# Reviewing minibinder mutations against a helix-turn-helix domain protein

Target sequence: MEYQRYNDFEIIALIKEGNNDAINLMFDKYSKLISKKIFKFNLYYVYEDMFQEGQMILFNSIKKFDDKYNKTFTRYFEQNLERKFMTYINKMKRRSDIFSENINYIYESNHNVFANSHYYDILLKEIKSILTKKELEVFVLREIKNYSVKFICNKLALEDKFVYNTIHRSKAKIKAHFQD

Starting binder sequence: SRRRFRALRPLVDHLMYIFVPEEDRPVAAEIFDPMEDRIAELADGSSPSSSTEIVRSIIRFFFRVLPDLEQARRR

The two are predicted to dock like this:
Amino acid sequence: MEYQRYNDFEIIALIKEGNNDAINLMFDKYSKLISKKIFKFNLYYVYEDMFQEGQMILFNSIKKFDDKYNKTFTRYFEQNLERKFMTYINKMKRRSDIFSENINYIYESNHNVFANSHYYDILLKEIKSILTKKELEVFVLREIKNYSVKFICNKLALEDKFVYNTIHRSKAKIKAHFQD
Amino acid sequence: SRRRFRALRPLVDHLMYIFVPEEDRPVAAEIFDPMEDRIAELADGSSPSSSTEIVRSIIRFFFRVLPDLEQARRR
């Protein structure tokens, strides 16, 4: 971690004294680490929930950190964060194993990933003129709403090969448009 | 001025999820991490009312870097 503007021990001391403004300094400082771990653990489909969990872990780590641990706050927080994300992944694997053949459960678990993000509305406006209506429909279901290919095939009466080819072509069109 | 890049990090990270194969994502993160200041620069150079232009600029920046990732993978 290259952030050297504020000493973690100083900010933690202010927070423990009840300084709420100091909490924002730590959240600003460590927001990149939280985002990087969400990416590392492939948790983008639940980004907002996992970022909130990361902030809760940060707050709890601040309250429990002791300089007698012989490690930096960054390392202490990182370990707590990774442990929590691994616990979440293991719970999701168990649910997926139990309901792996239940299309409706997978659909309900994944269909709202990033659905309320302002940036997705902007992104979709940018790509509407790039893709055909069918390409856009398949791309949004798969890549934005994270429905399974099997669900998309059943919903739209399409074959797996057509869905995979449509996604591949859509990505190529988007790349070509923004690389020009 | 520099706090606006936090609002745009999820966009770059999701673009990596969509366009970068899972096995290449750690390498992609190493390429894009040094570019955080560049992303923050793009966000600071625009007013809040031009969100579409900022998003488009970030998307173009992402896709300009993507071929470098594909070359690094082949080596």

The target is a helix-turn-helix conjugative transposon-like domain-containing protein from Candidatus Izimaplasma, and the binder is a helical miniprotein of 75 residues. All structures and binding effects here are computed predictions, not laboratory measurements.

At the start, binder helices 1 and 3 cover a largely hydrophobic surface that includes target Tyr119, Ile122, Phe139, Ile174 and Phe178. Charged target residues such as Glu126, Lys171 and Lys175 lie alongside, and the binder also reaches target Phe39, Tyr44 and Tyr47. Each variant is built on and compared with the template, the best design up to that point.

## Ile18 to Phe and Phe19 to Tyr

Both positions are in binder helix 1. Ile18 rests against target Phe139, Glu143 and Lys171, and Phe19 against target Lys171, Ile174 and Lys175. Introducing the pair sharply lowers predicted affinity. No reliable bound arrangement emerges, and the template stays. The larger side chains may crowd this patch, but the variant cannot show which is responsible.

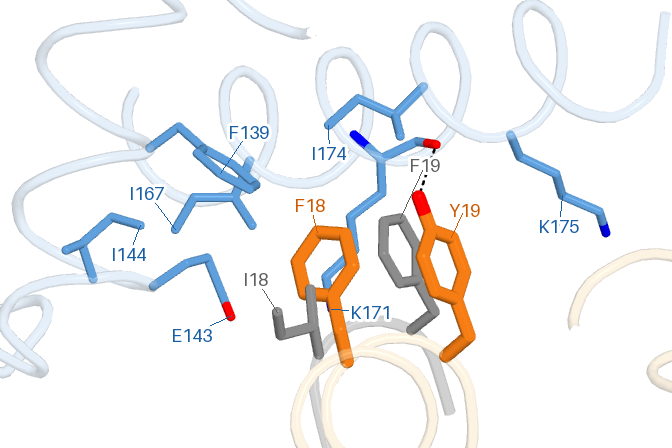
Ile18 to Phe and Phe19 to Tyr near target Phe139, Lys171 and Ile174, with old side chains in gray, new ones in orange and target residues in blue. The close-ups each come from a single predicted structure, whose polar contacts are dashed; the text counts only contacts that most of the models share.

## Thr52 to Ile

Thr52, in binder helix 3, lies against target Ile122. For predicted binding, the mutation is inconsequential and is not kept. Ile meets the same partner, so replacing a hydroxyl with more hydrocarbon apparently adds little here.

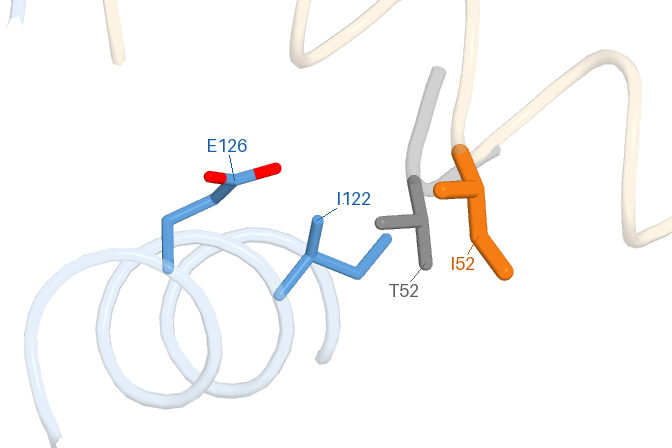
Thr52 to Ile beside target Ile122 and Glu126.

## Leu66 to Ile

Leu66, further along helix 3, contacts target Lys175. Modelled binding after the mutation remains comparable, and Leu stays. Ile only grazes the lysine, which suggests that this contact carries little weight.

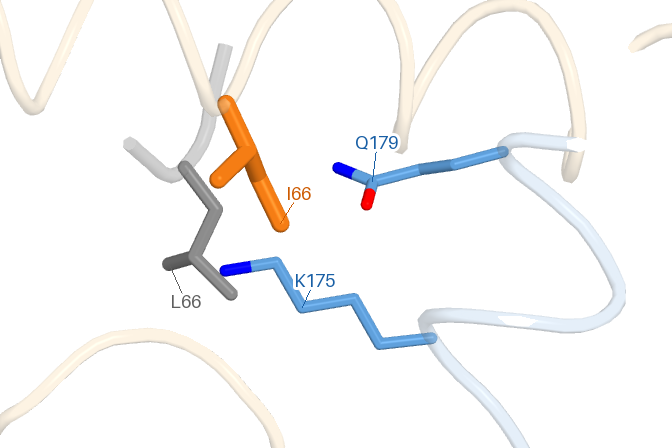
Leu66 to Ile with target Lys175 and Gln179.

## Phe19 to Leu and Glu22 to Asp

Phe19 sits against target Lys171, Ile174 and Lys175, while Glu22, in helix 2, has no lasting partner on the target. Together the mutations severely impair predicted binding and are dropped. The complex can no longer be modelled with confidence. Loss of the broad aromatic face is the likelier cause, although Asp, which suits helices less well than Glu, could contribute.

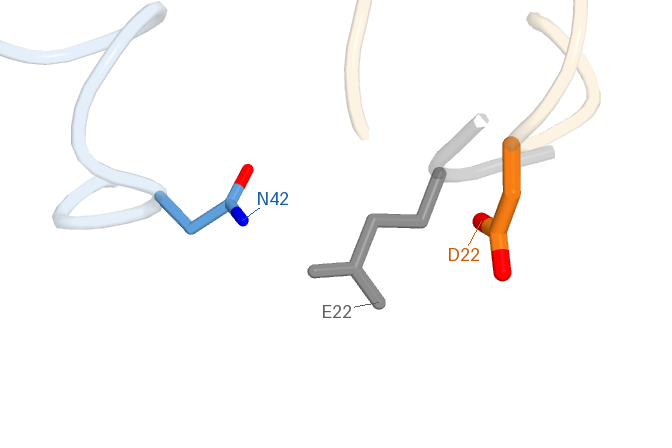
Glu22 to Asp near target Asn42, with the variant laid onto the template's pose.

## Phe19 to Asn and Arg60 to Ile

This variant replaces the same Phe19 ring along with helix 3's Arg60, which forms a salt bridge with target Asp180. The pair is predicted to make the binder bind far worse, so the template stands. No dependable placement is found. A small polar amide covers hydrophobic surface poorly and Ile cannot form a salt bridge, so either change could matter.

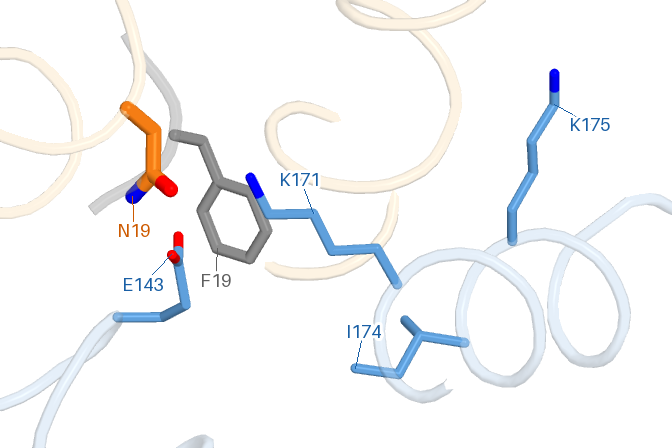
Phe19 to Asn among target Glu143, Lys171, Ile174 and Lys175.

## Phe19 to Trp

Here Phe19, with its contacts to target Lys171, Ile174 and Lys175, changes alone. Introducing Trp keeps predicted affinity about level, and Phe is retained. The indole lies against Lys171 and Ile174 and hydrogen-bonds to the Lys171 backbone, but loses Lys175. A larger aromatic seems to fit, with its gains and losses roughly balanced.

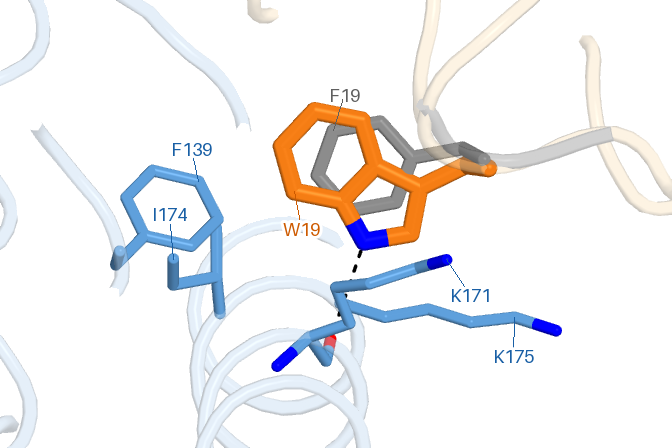
Phe19 to Trp with target Phe139, Lys171, Ile174 and Lys175.

## Ala29 to Leu

Ala29, in helix 2, makes no consistent contact with the target. The computed effect of Leu on binding is negligible, and it is not adopted. It does reach target Phe39 and Lys40, but these contacts may be too peripheral to help.

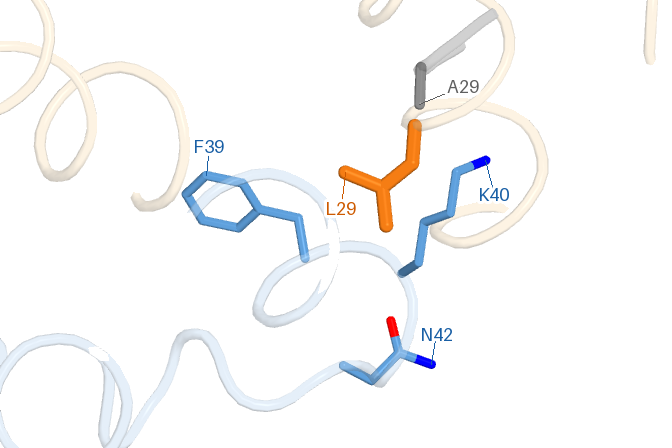
Ala29 to Leu near target Phe39, Lys40 and Asn42.

## Ala29 to Lys

The same unengaged alanine now becomes a long, positively charged residue. Predicted binding again remains comparable, and Ala stays. Lys lies against target Phe39. Since hydrophobic and charged replacements fare alike, the position appears permissive in this pose.

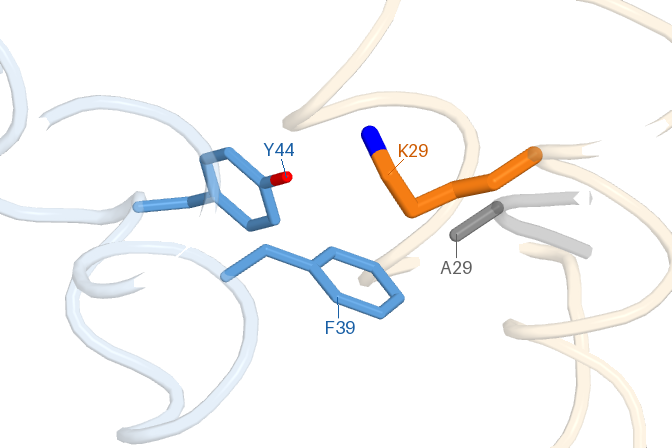
Ala29 to Lys beside target Phe39 and Tyr44.

## His14 to Glu

His14, in helix 1, touches target Tyr120 and Ile144 and hydrogen-bonds to Tyr120 and the backbone of target Glu143. When introduced into the binder, Glu improves predicted binding, and this variant becomes the template.

Glu keeps both the packing and the hydrogen bond with Tyr120 but gives up the other partners. Elsewhere, binder Leu11 takes over from binder Ile59 against target Leu123, binder Ser51 hydrogen-bonds to target His118, and binder Pro10 leaves target Tyr47. A flexible hydrogen-bond acceptor may let the helices settle better than the imidazole does.

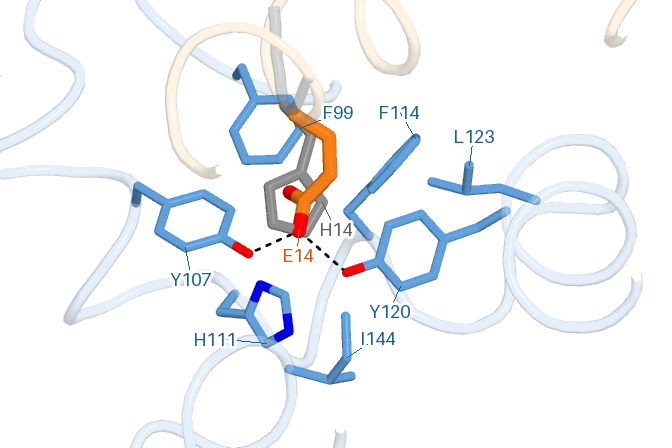
His14 to Glu with target Tyr107, Phe114, Tyr120 and Ile144.

## Glu14 to His and Tyr17 to Arg

Glu14 is hydrogen-bonded to target Tyr120, and Tyr17, also in helix 1, only brushes target Asn146. The two mutations make the binder bind worse in the prediction, and neither is kept.

The binder shifts. His14 recovers its earlier contacts and adds target Tyr44, Arg17 meets target Phe39, and binder Arg6 meets target Tyr47. Undoing the previous gain could explain the decline, so the effect of Arg17 remains unknown.

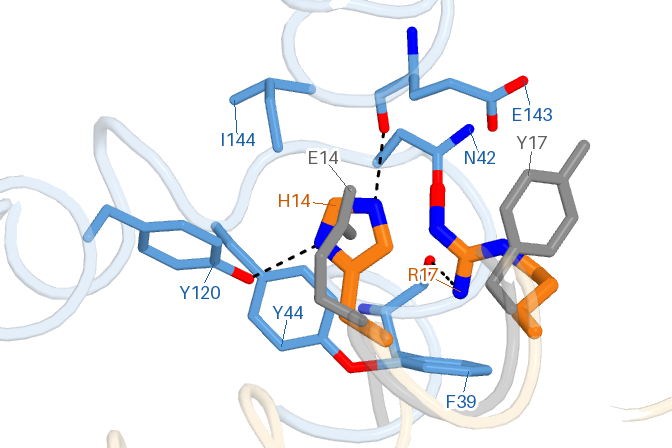
Glu14 to His and Tyr17 to Arg near target Phe39, Tyr44, Tyr120 and Ile144.

## Pro26 to Met

Pro26, in helix 2, lightly touches target Phe39 and Asn42. Introducing Met leaves expected affinity about where it was, and the template is unchanged. The binder moves, bringing Met26 against target Ile57 and Asn80. Binder Asp13 forms a salt bridge with target Arg83, but binder Arg9 also approaches that positive charge. Attraction and repulsion may offset each other.

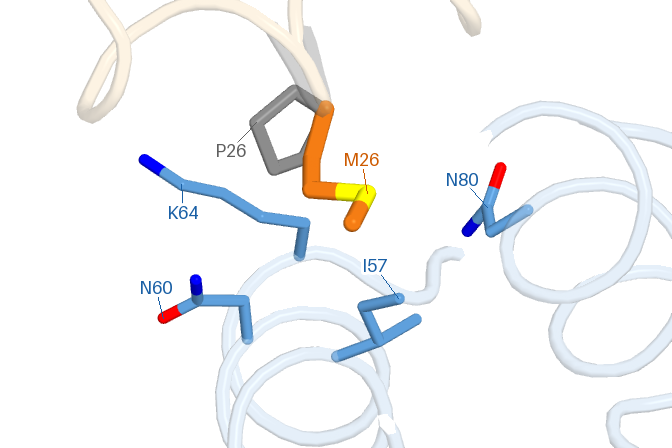
Pro26 to Met with target Ile57, Asn60, Lys64 and Asn80.

## Pro10 to Gly

Pro10 lies within helix 1 and, in the template, rests against target Phe114. For predicted binding, Gly is beneficial and is carried forward.

Gly itself only skims target Asn110, His111 and Phe114. The binder repositions so that its Arg3 and Arg6 lie against target Val113 and its Arg4 hydrogen-bonds to target Tyr119, while its Glu14 stops packing against target Tyr120. Proline is rigid and lacks the amide hydrogen that a helix needs, so removing it plausibly lets the start of helix 1 fit more closely.

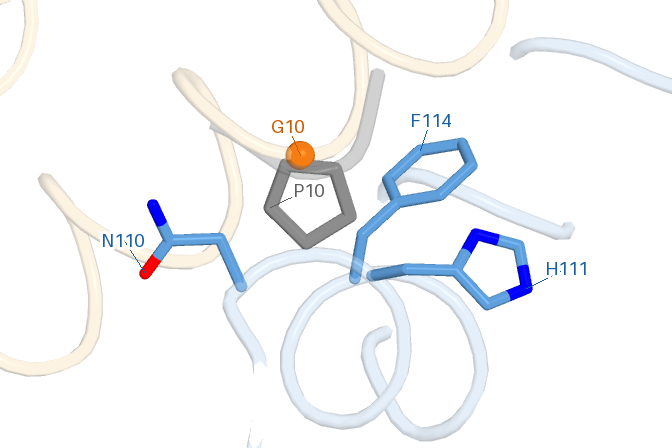
Pro10 to Gly facing target Asn110, His111 and Phe114.

## Phe19 to Tyr

Phe19 now contacts target Lys171 and Ile174. With Tyr as the only mutation, modelled binding remains comparable, and Phe stays. In a shifted pose, Tyr keeps Lys171 and hydrogen-bonds to its backbone but loses Ile174, while binder Asp13 reaches target Tyr107. This tolerance points to Ile18 to Phe as the problem in the first variant, although the template has since changed.

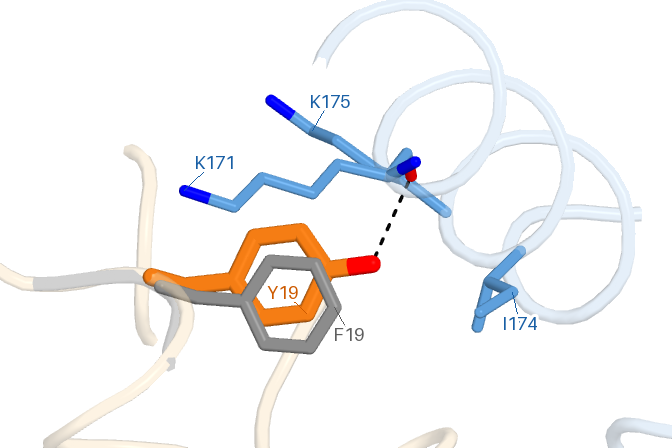
Phe19 to Tyr with target Lys171, Ile174 and Lys175.

## Ala7 to Trp

Ala7, early in helix 1, sits against target Val113 and Tyr119. Trp greatly impairs predicted binding and is discarded.

The indole contacts target Ser117 and Tyr119, and the binder is displaced. Binder Arg3 and Arg6 lose target Val113, and binder Arg4 loses its hydrogen bond to Tyr119. A new hydrogen bond from binder Tyr17 to target Asn146 does not compensate. The bulky ring probably wedges apart the close fit that came with Gly10.

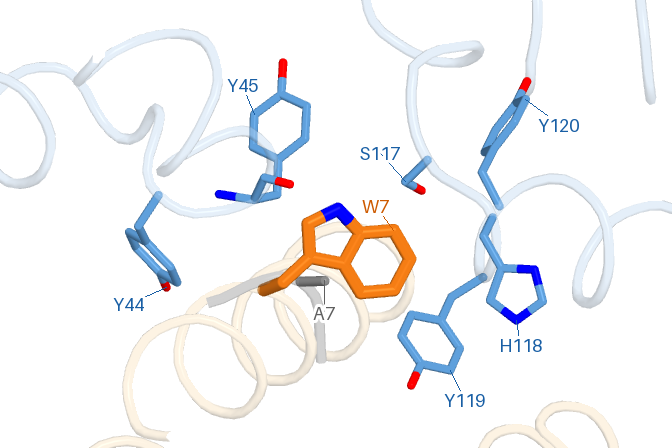
Ala7 to Trp near target Ser117, His118, Tyr119 and Tyr120.

## Phe19 to Asp and Ser51 to His

Phe19 covers target Lys171 and Ile174, and helix 3's Ser51 hydrogen-bonds to target His118 and touches target Tyr119. This pair is predicted to make the binder bind much worse and is not kept. The modelled complex is too uncertain to assign contacts. Despite the nearby lysines, Asp may be a poor substitute for a ring against Ile174, and His may be too large for the serine's place. The two effects cannot be separated.

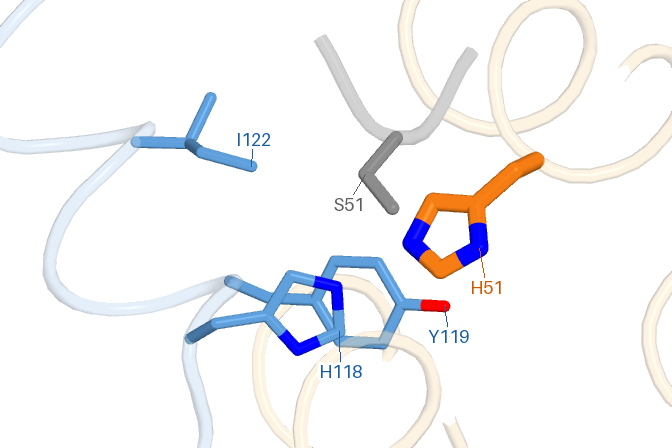
Ser51 to His beside target His118, Tyr119 and Ile122, with the variant laid onto the template's pose.

## Asp13 to Leu and Ala72 to Leu

Asp13, in helix 1, makes only glancing contact with target Asn110, and Ala72, in helix 4, has no regular partner. Introducing both leucines raises predicted affinity, and the variant becomes the template.

As the binder shifts, Leu13 nestles among target Phe99, Ile106, Tyr107 and Asn110, and Leu72 meets target Tyr44. Binder Arg9 hydrogen-bonds to Asn110, while binder Tyr17 contacts target Ile103 and hydrogen-bonds to target Asn104. Replacing a carboxylate with hydrocarbon in a mostly nonpolar patch is a plausible explanation, but neither leucine is tested alone.

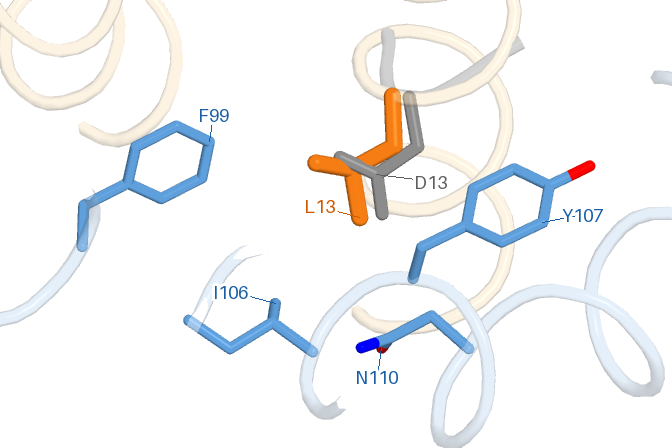
Asp13 to Leu with target Phe99, Ile106, Tyr107 and Asn110.

## Phe32 to Pro

Phe32, in helix 2, lies against target Phe99. For predicted binding, Pro is harmful, so Phe stays. Pro makes no sustained target contact, and the binder moves. Its Leu13 loses target Ile106, its Tyr17 loses target Ile103, and its Arg6 loses a hydrogen bond to the target Ser109 backbone. Both the missing ring and a distorted helix could contribute.

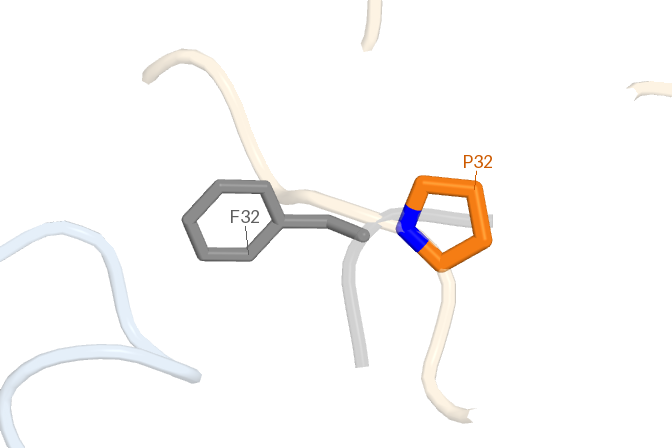
Phe32 to Pro, with no target residue close enough to be drawn.

## Glu14 to Gln

In this template, Glu14 hydrogen-bonds to target Tyr107 and touches target Phe114. Computed binding with Gln remains comparable, and Glu is retained. Gln keeps Phe114 but hydrogen-bonds to the target Glu143 backbone instead, while packing is lost between binder Arg9 and target Asn110 and between binder Tyr17 and target Ile103. The negative charge appears dispensable here.

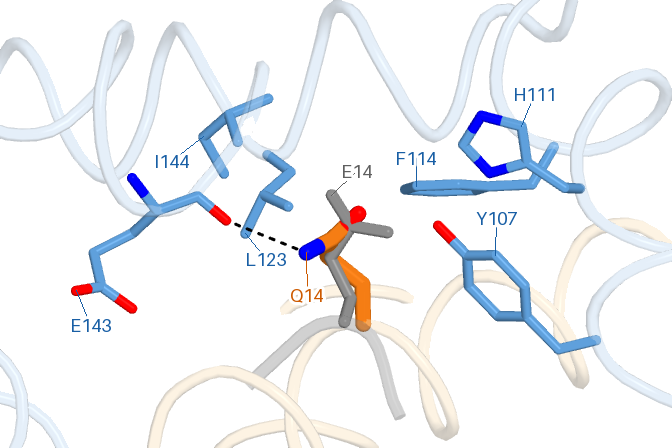
Glu14 to Gln among target Tyr107, His111, Phe114 and Glu143.

## The resulting design

Best binder sequence: SRRRFRALRGLVLELMYIFVPEEDRPVAAEIFDPMEDRIAELADGSSPSSSTEIVRSIIRFFFRVLPDLEQLRRR

This design carries Pro10 to Gly, Asp13 to Leu, His14 to Glu and Ala72 to Leu. It is predicted to bind far better than the starting design, with a confidently modelled interface.

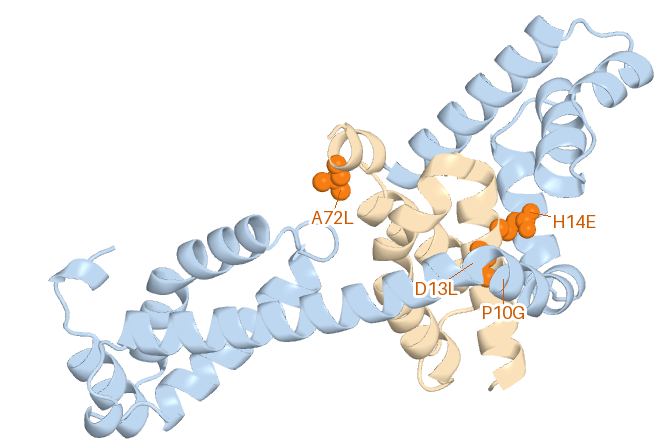
The whole final complex, with the target in pale blue, the binder in pale orange and side chains that differ from the start as orange spheres.

## What the target wants from a binder

The predictions favor a helix 1 that lies close along the target from Phe99 to Tyr119. That fit goes with a small Ala7, Gly rather than Pro at position 10, and binder Arg3, Arg4 and Arg6 reaching target Val113 and Tyr119. Position 14 suits a flexible polar side chain, Glu or Gln. Binder Leu13, Tyr17 and Phe32 cover the nonpolar patch around target Phe99, Ile103 and Tyr107, though the benefit of Leu13 is seen only together with Leu72.

On the neighbouring surface, the predictions favor keeping Ile18 against target Phe139 and an aromatic at position 19 against target Lys171, where Phe, Tyr and Trp fare alike. Helix 3 supplies hydrophobic contacts, with Val55 on target Tyr119 and Ile122 and with Ile59 and Phe63 on target Phe178. Its Arg56 pairs with target Glu126, although none of these helix 3 residues is tested by mutation. The substitutions tried at binder positions 26, 29, 52 and 66 make little predicted difference on earlier templates.

The predictions argue against bulk at position 7 and proline at position 10 or 32. Phe at position 18 and non-aromatic residues at position 19 also look best avoided, with the caveat that each appears only alongside a second mutation.